# Editing a minibinder against a plant peroxiredoxin

A phenylalanine sat on a helix of the target, flanked by two glutamates and close to a proline-rich loop. It offered a binder an aromatic surface with negative charge right beside it. The target was a glutaredoxin-dependent peroxiredoxin from flowering plants (Mesangiospermae), and the binder was a 69-residue miniprotein with three helices.

Target sequence: MATVATAGARALAVPRRAFLATRTKQISFLSTSLKMGFNLLQLRSTAPATARKNLIIRAARIESQGVSLGFRAPHFELPEPLTGKMWKLEDFESYPALLVMFICNHCPFVKHLQKDIVKLSNFYMKKGLAVVAISSNSVATHPQDGPEFMAEEAKLFNYPFPYLYDESQDVARDFGAACTPEFFLFKKDGRRPFQLVYHGQFDDSRPSNNLPVTGRDIRLAIECVLSGQPVSSNQKPSVGCSIKWHPQTVQ

Starting binder: QDDDSGGPTLNAYYAWIKDPRRRLRAQKRYVAAMLRRAQSAEGEEQAVLARRYRRFHRQLRRFEREVLQ

Folding the sequences together gives this model.
Amino acid sequence: MATVATAGARALAVPRRAFLATRTKQISFLSTSLKMGFNLLQLRSTAPATARKNLIIRAARIESQGVSLGFRAPHFELPEPLTGKMWKLEDFESYPALLVMFICNHCPFVKHLQKDIVKLSNFYMKKGLAVVAISSNSVATHPQDGPEFMAEEAKLFNYPFPYLYDESQDVARDFGAACTPEFFLFKKDGRRPFQLVYHGQFDDSRPSNNLPVTGRDIRLAIECVLSGQPVSSNQKPSVGCSIKWHPQTVQ
Amino acid sequence: QDDDSGGPTLNAYYAWIKDPRRRLRAQKRYVAAMLRRAQSAEGEEQAVLARRYRRFHRQLRRFEREVLQ
């Protein structure tokens, strides 16, 4: 493997004053014919406008995308790095409500809310809310979001919920997740599948503003679900860092 | 466990990948990215990444020998 470290300790240690820029890999297509509009040709043909929007997403904050309320929770089966346990959607079927959160270890928007996410989770899990967190960030570009760091983060902050590793990123795609943090609140009526009832922000607080973290928006939604009341249709999108997709290979 | 830590090995964190060659490739990507990040980082972040890189690199070389002979 060409990336095998050198034998010398100085070769492994980056000089303290040296700061090396990291290259950003570009999206490319591999196959002769992904015959579909899902292939990267479509993305390349709209590149001027899409590329500027994608660059803004990589360089700046983005908002979560609209997903239709009533959307059924996609199935998943993902490892929990802290315990080695595999978790699947079916593990939560006995709960009347499920909160799925897309987060990571490094994002300032996640770190801003982190302690309050834990407090909210501890409170509502005692009241019948199931909670699961998922990180889908590529270790190829963001190794600090990798599974060992995920296990340490969950332990350090005493996450009361499983924190799952979506290495393939298929679960993020199935949910239509775009950013971290992003919140999907589902409800279940008896034997019916989990259906999406809230896909909005935690609250109005941002790392860059003076608003305290309260969880107002998400708390109101959770209270409605747990009390059998309808959730407001006026849902403000989450704001966060883009999910870090795997780099595409050329050819 | 032959590694330095007493915690799970890098290979253990990828145990759900049953095919050894796929598991090795995933680990190689992680270790390579960790080195690159450590080379561009400073201060405490650099120190953390460098220590983990050295540990994981040893574990990766051991697993690679087992997979490739």
């Amino acid at each position: 493997m060409a990336t095998v470290a050198t034998a010398g300790a100085r070769a492994l240690a980056v000089p303290r004053r040296a700061f090396l820029a990291t290259r950003t890999k570009q999206i490319s297509f591999l196959s002769t014919s992904l015959k579909m509009g899902f292939n990267l040709l479509q993305l390349r043909s709209t590149a001027p406008a899409t590329a500027r929007k994608n660059l803004i997403i990589r360089a700046a904050r983005i908002e979560s995308q609209g997903v239709s309320l009533g959307f059924r929770a996609p199935h998943f089966e993902l490892p929990e790095p802290l315990t080695g346990k595999m978790w699947k959607l079916e593990d939560f079927e006995s709960y009347p409500a499920l909160l799925v959160m897309f987060i990571c270890n490094h994002c300032p928007f996640v770190k801003h809310l982190q302690k309050d996410i834990v407090k909210l989770s501890n409170f509502y899990m005692k009241k019948g809310l199931a909670v699961v967190a998922i990180s889908s960030n590529s270790v190829a570009t963001h190794p600090q979001d990798g599974p060992e760091f995920m296990a340490e983060e969950a332990k350090l902050f005493n996450y009361p919920f499983p924190y799952l590793y979506d290495e393939s990123q298929d679960v993020a795609r199935d949910f239509g997740a775009a950013c971290t943090p992003e919140f999907f609140l589902f409800k279940k009526d008896g034997r019916r599948p989990f259906q999406l009832v809230y896909h909005g922000q935690f609250d109005d607080s941002r790392p860059s503003n003076n608003l305290p973290v309260t969880g107002r928006d998400i708390r109101l939604a959770i209270e409605c679900v747990l009390s059998g009341q309808p959730v407001s249709s006026n849902q403000k999108p989450s704001v966060g860092c883009s999910i870090k997709w795997h780099p595409q290979t050329v050819q | 466990q032959d590694d330095d830590s007493g915690g799970p090995t890098l290979n253990a964190y990828y145990a759900w990948i049953k095919d050894p060659r796929r598991r090795l490739r995933a680990q190689k990507r992680y270790v390579a990215a960790m080195l690159r990040r450590a080379q561009s980082a400073e201060g405490e972040e650099q120190a953390v990444l460098a220590r983990r890189y050295r540990r994981f690199h040893r574990q990766l070389r051991r697993f690679e020998r087992e997979v490739l002979q």

Every structure and outcome here was computed, so each is a plausible estimate and none is a measurement.

In the starting model, the binder's first helix and the loop after it lay against target residues including Pro79, Pro81 and Pro147. Its second helix ran along the target loop around Pro143, and its third reached the target's Glu148, Phe149 and Glu152. Each step made one edit to the baseline, meaning the best design so far.

## Step 1: A38V

A38V, in the binder's second helix, was computed to be strongly unfavorable. Ala38 had no stable contact with the target, and with valine there the binder could not be placed reliably. A beta-branched side chain may have suited the helix less well, but no lost contact explained the result. Alanine stayed.

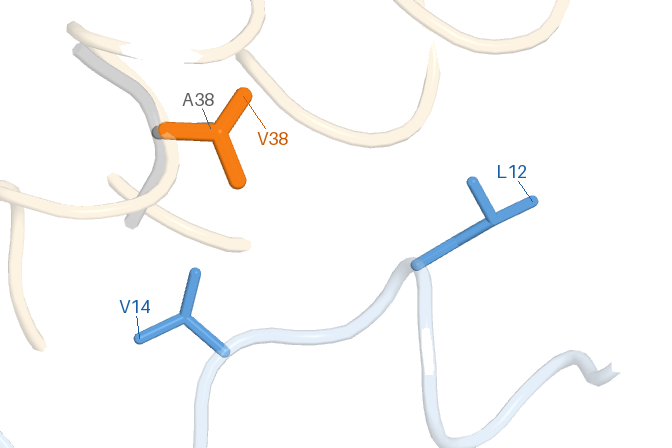
A38V near target Leu12 and Val14, with the old side chain in gray, the new one in orange and target residues in blue. The close-ups each come from a single predicted structure, whose polar contacts are dashed; the discussion ignores those that don't recur across predictions.

## Step 2: R37W

R37W, one position earlier in the same helix, came out far ahead in the prediction. Arg37 had rested against the target's Pro143. Tryptophan kept that contact and also reached target Gln144 and Phe149, with the binder in a different pose. Its broad ring probably covered the proline and phenylalanine better than a flexible, charged chain could. R37W joined the baseline.

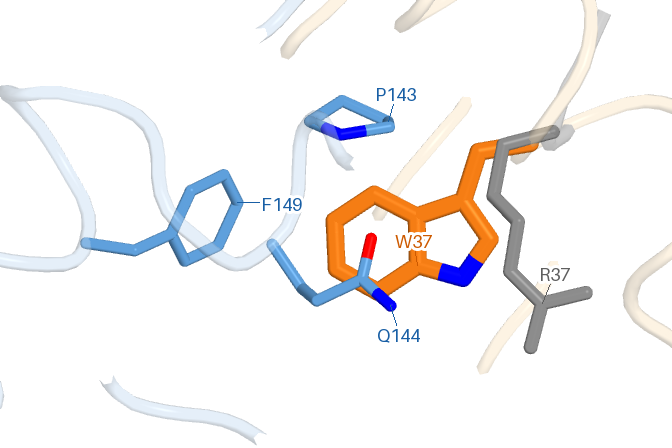
R37W with target Pro143, Gln144 and Phe149.

## Step 3: D3L

D3L, in the binder's N-terminal loop, was predicted to be tolerated, with no real gain. Neither aspartate nor leucine held a lasting contact with the target, although the pose shifted. The new hydrophobic side chain apparently found nothing to bury itself against, and the edit was not kept.

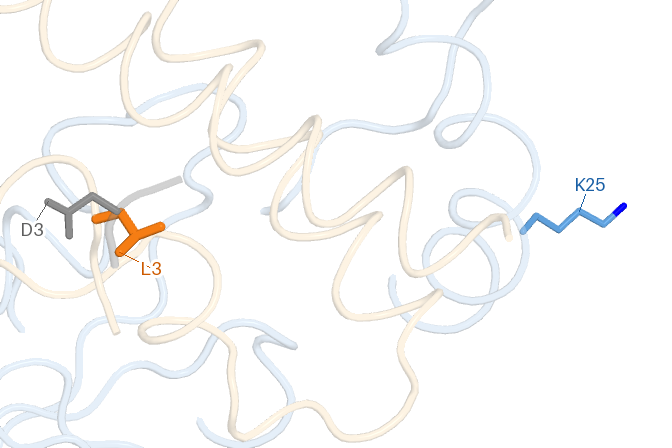
D3L with target Lys25.

## Step 4: W16H

The calculation strongly disfavored W16H, in the loop after the binder's first helix. Trp16 had lain against target Pro79, Met86 and Glu167. In a different pose, histidine kept Pro79 and Glu167 and picked up Leu78, but lost Met86. The smaller, more polar ring was probably a poor cover for this largely nonpolar patch. The baseline kept its tryptophan.

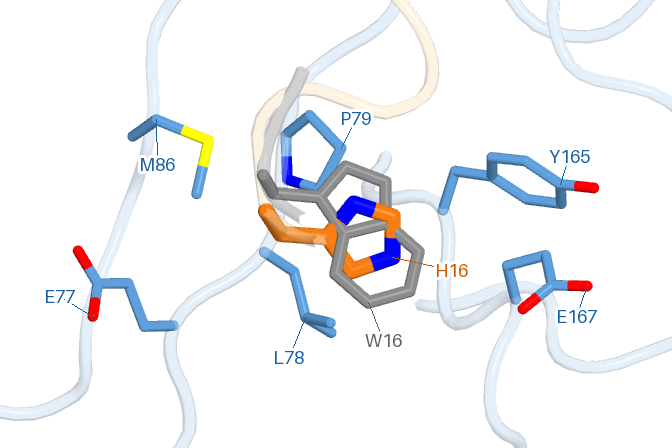
W16H among target residues including Leu78, Pro79, Met86 and Glu167.

## Step 5: D3F

D3F came out level with the baseline in the prediction. Where the binder's Asp3 had no regular partner, phenylalanine met the target's Val14 in a shifted pose. A new hydrophobic contact was therefore not enough in itself to improve the design, and aspartate remained.

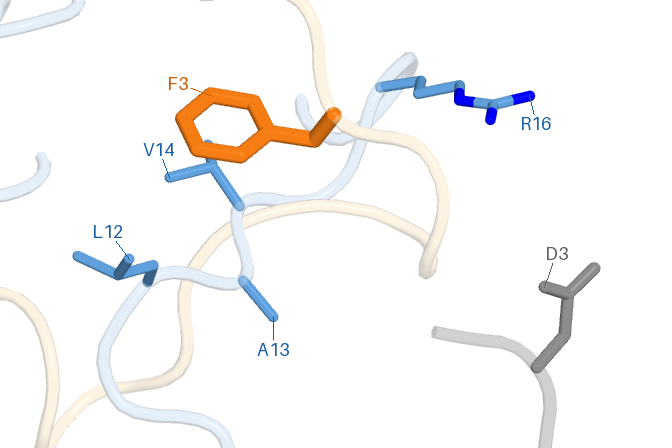
D3F with target Leu12, Ala13, Val14 and Arg16.

## Step 6: A33G

A33G, in the binder's second helix, outperformed the baseline in silico. Ala33 had pressed against target Ala140 and Pro143, whereas glycine only grazed those two and Val139, and the pose changed. Glycine usually costs a helix some stability, but removing the methyl group may have let this one settle more comfortably along the target loop. The baseline became A33G/R37W.

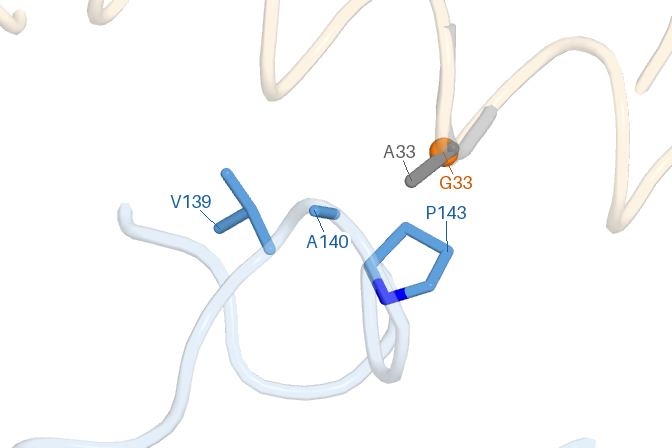
A33G with target Val139, Ala140 and Pro143.

## Step 7: E45R

E45R, a charge reversal in the binder's third helix, was computed to be neutral. Glu45 had leaned on the target's Leu43, while arginine found no consistent partner and the pose shifted. That contact seemed to contribute little. The baseline was unchanged.

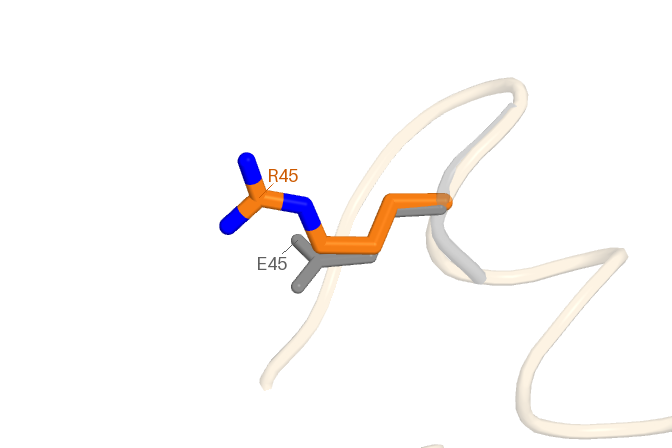
E45R, with no target residue near enough to be drawn.

## Step 8: V48P

V48P, also in the third helix, was predicted to be severely damaging. In the baseline, the binder's Val48 only brushed target Leu40. Proline made no lasting contact, and the pose was different. So light a touch seemed unlikely to account for the loss. More probably proline, which lacks a backbone amide hydrogen, disrupted the helix. The edit was dropped.

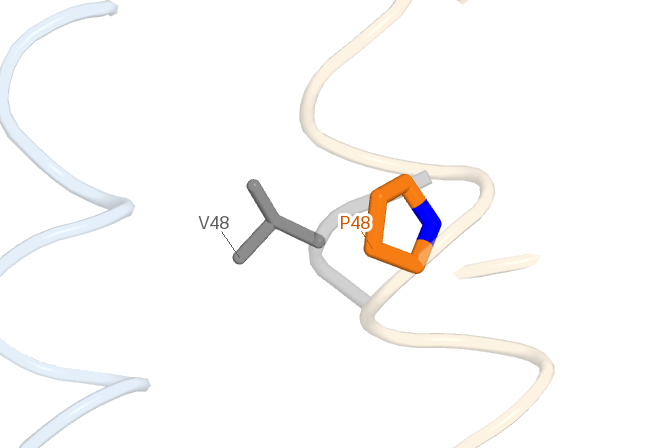
V48P, with no target residue within drawing range.

## Step 9: E45K

The calculation neither favored nor disfavored E45K. Like arginine, lysine gave up the contact between binder Glu45 and target Leu43, and the pose shifted. The two results suggested that the sign of the charge mattered little here. Glutamate stayed in place.

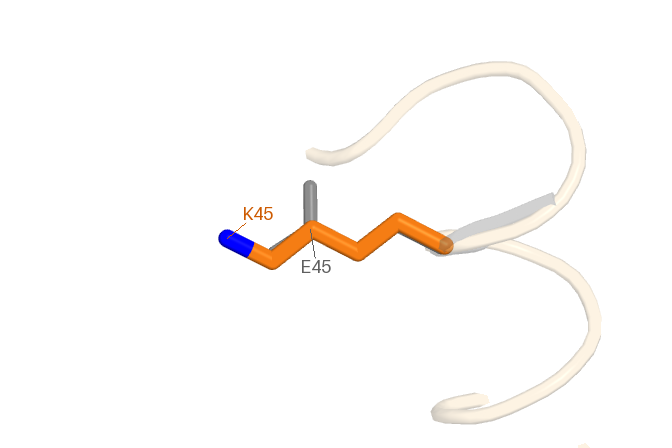
E45K, with no target residue close enough to appear.

## Step 10: R52F

R52F, in the binder's third helix, underperformed by a wide margin in silico. Arg52 had done two jobs, lying against target Leu40 and Phe149 while forming salt bridges with Glu148 and Glu152. The phenylalanine variant yielded no trustworthy pose. An aromatic ring could offer nonpolar surface but no positive charge, so losing the salt bridges was a likely cause. Arginine was retained.

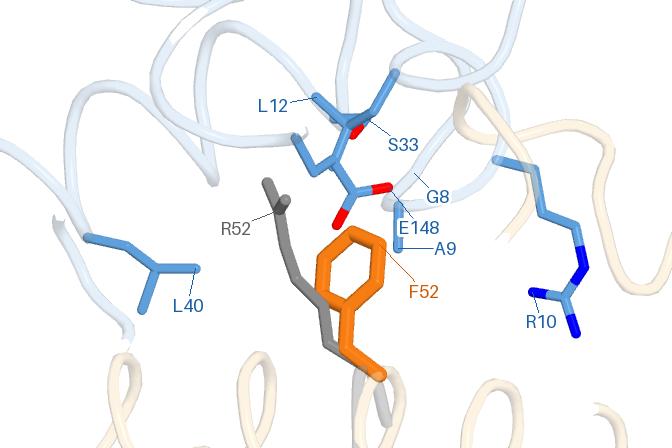
R52F with target residues including Leu40 and Glu148.

## Step 11: A41G

A41G, in the loop between the binder's second and third helices, came out far behind in the prediction. Ala41 had no persistent target contact, and the variant's placement was uncertain, so the contacts offered no explanation. Glycine may have loosened the turn that held the two helices in position. The baseline stood.

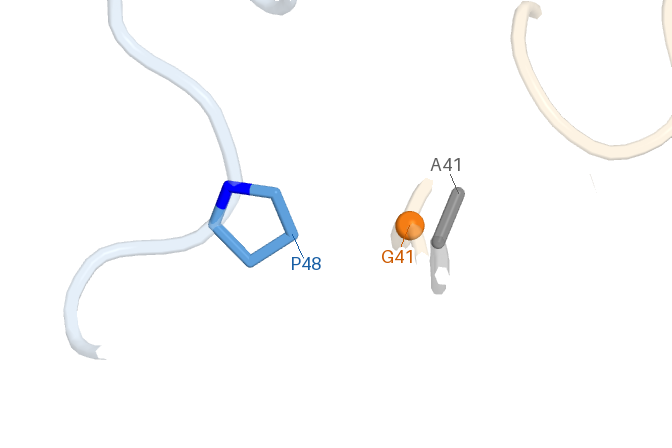
A41G with target Pro48.

## Step 12: V48I

V48I was predicted to be tolerated, without advantage. The faint contact between binder Val48 and target Leu40 disappeared, and isoleucine gained no steady replacement in the new pose. This supported the idea that proline's cost at this position had come from the backbone. Valine was kept.

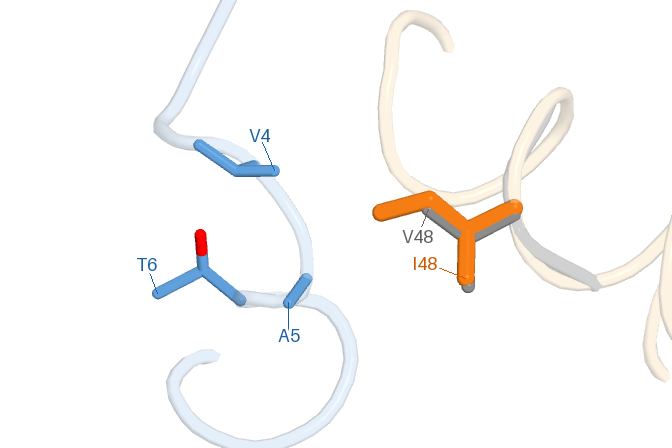
V48I with target Val4, Ala5 and Thr6.

## Step 13: G33M

G33M was computed to be highly unfavorable. The binder's Gly33 had sat just within reach of target Val139, Ala140 and Pro143, and with methionine no dependable pose emerged. The order at this position now ran from glycine through alanine to methionine, worsening with size, as expected if the target loop left little room. Glycine stayed.

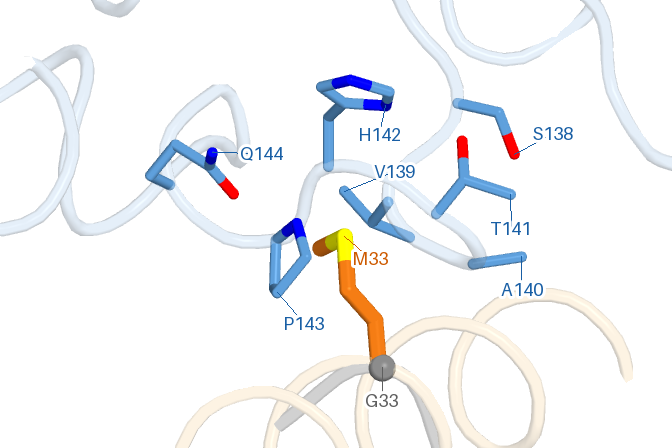
G33M beside the target stretch from Ser138 to Gln144.

## Step 14: R29E

R29E, in the binder's second helix, performed on a par with the baseline in silico. Arg29 had contacted target Val139, Ala140 and His246 and formed a salt bridge with Glu167. In a different pose, glutamate instead put a negative charge near Glu167. That would normally be costly, and the contacts did not explain why it was not. The edit was not carried forward.

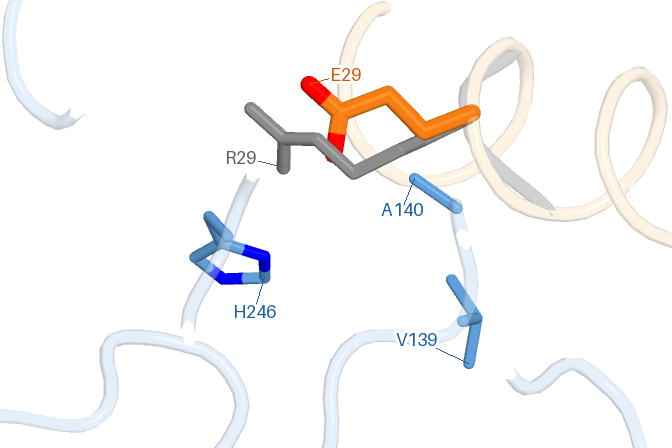
R29E with target Val139, Ala140 and His246.

## Step 15: I17Y

I17Y, in the loop beside the binder's Trp16, was disfavored by the calculation. Ile17 had only skimmed target Glu167, while tyrosine lay against it and formed a hydrogen bond. The pose shifted, however: binder Arg22 lost its salt bridge to Glu167, and binder Arg29 lost its contact with target Val139. Those losses may have outweighed the local gain. Isoleucine remained.

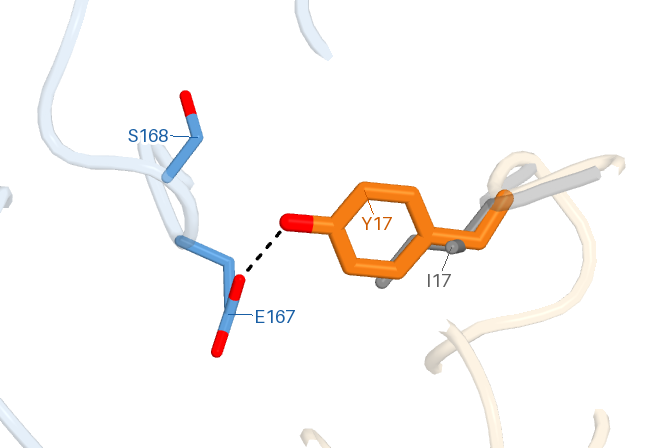
I17Y with target Glu167 and Ser168.

## Step 16: R29Q

R29Q made no appreciable difference in the prediction. The binder took a different pose, in which glutamine had only glancing contacts with target Val139, Ala140, Glu167 and His246. The salt bridge from binder Arg29 again appeared dispensable, and the baseline stayed as it was.

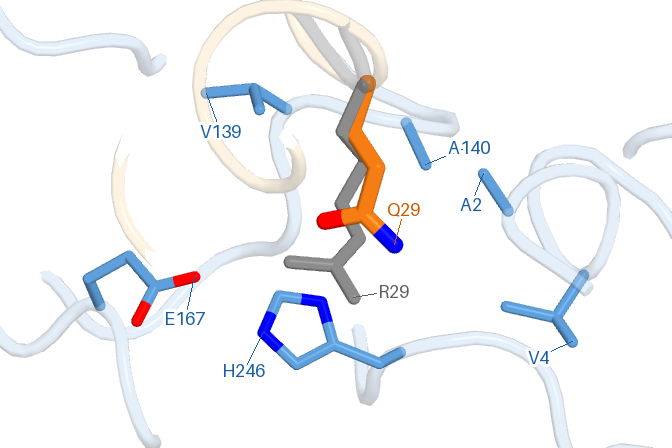
R29Q with target residues including Val139, Ala140, Glu167 and His246.

## Step 17: R29H

R29H was computed to be about as favorable as the baseline. In another changed pose, histidine lightly touched target Val139 and Ala140, without arginine's links to Glu167 and His246. Binder position 29 had thus accepted acidic, neutral and aromatic replacements, perhaps because the binder could resettle around them. Arginine was kept.

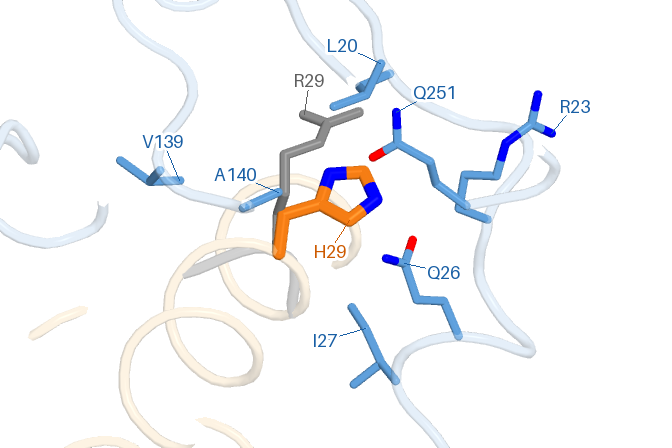
R29H with target residues including Val139 and Ala140.

## The final design

The best design was A33G/R37W. It came out far ahead of the starting binder in the prediction, and its interface was modelled with confidence.

Final binder: QDDDSGGPTLNAYYAWIKDPRRRLRAQKRYVAGMLRWAQSAEGEEQAVLARRYRRFHRQLRRFEREVLQ

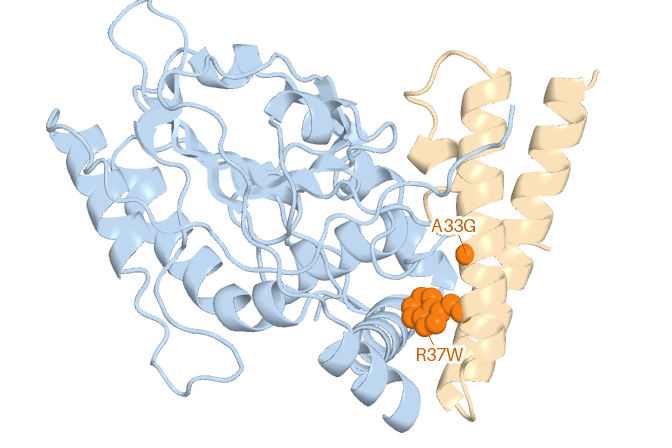
The whole final complex, with the target in pale blue, the binder in pale orange and the A33G/R37W edits marked by orange spheres.

## What this target wants from a binder

The predictions favored tryptophan at two binder positions: 37, spanning target Pro143, Gln144 and Phe149, and 16, covering target Pro79 and Met86. They preferred the smallest possible residue at binder position 33, facing the target loop. At binder position 52 they favored arginine, which could lie against target Phe149 while pairing with Glu148 and Glu152.

Other binder residues supported the modelled interface but were never edited. Tyr13, Tyr14 and Tyr30 gathered around target Pro147, Met34 met target Pro143 and Phe149, and Arg22 and Arg55 formed salt bridges with target Glu167 and Glu148, respectively. Binder positions 3, 29 and 45 were indifferent to the replacements tried.

The calculation disfavored histidine at binder position 16, tyrosine at 17, bulk at 33 and phenylalanine at 52. It also penalized valine at 38, glycine at 41 and proline at 48, where the binder had little or no contact with the target. The predictions therefore seemed to favor preserving the helices and their connecting turn, along with the side chains they presented to the target.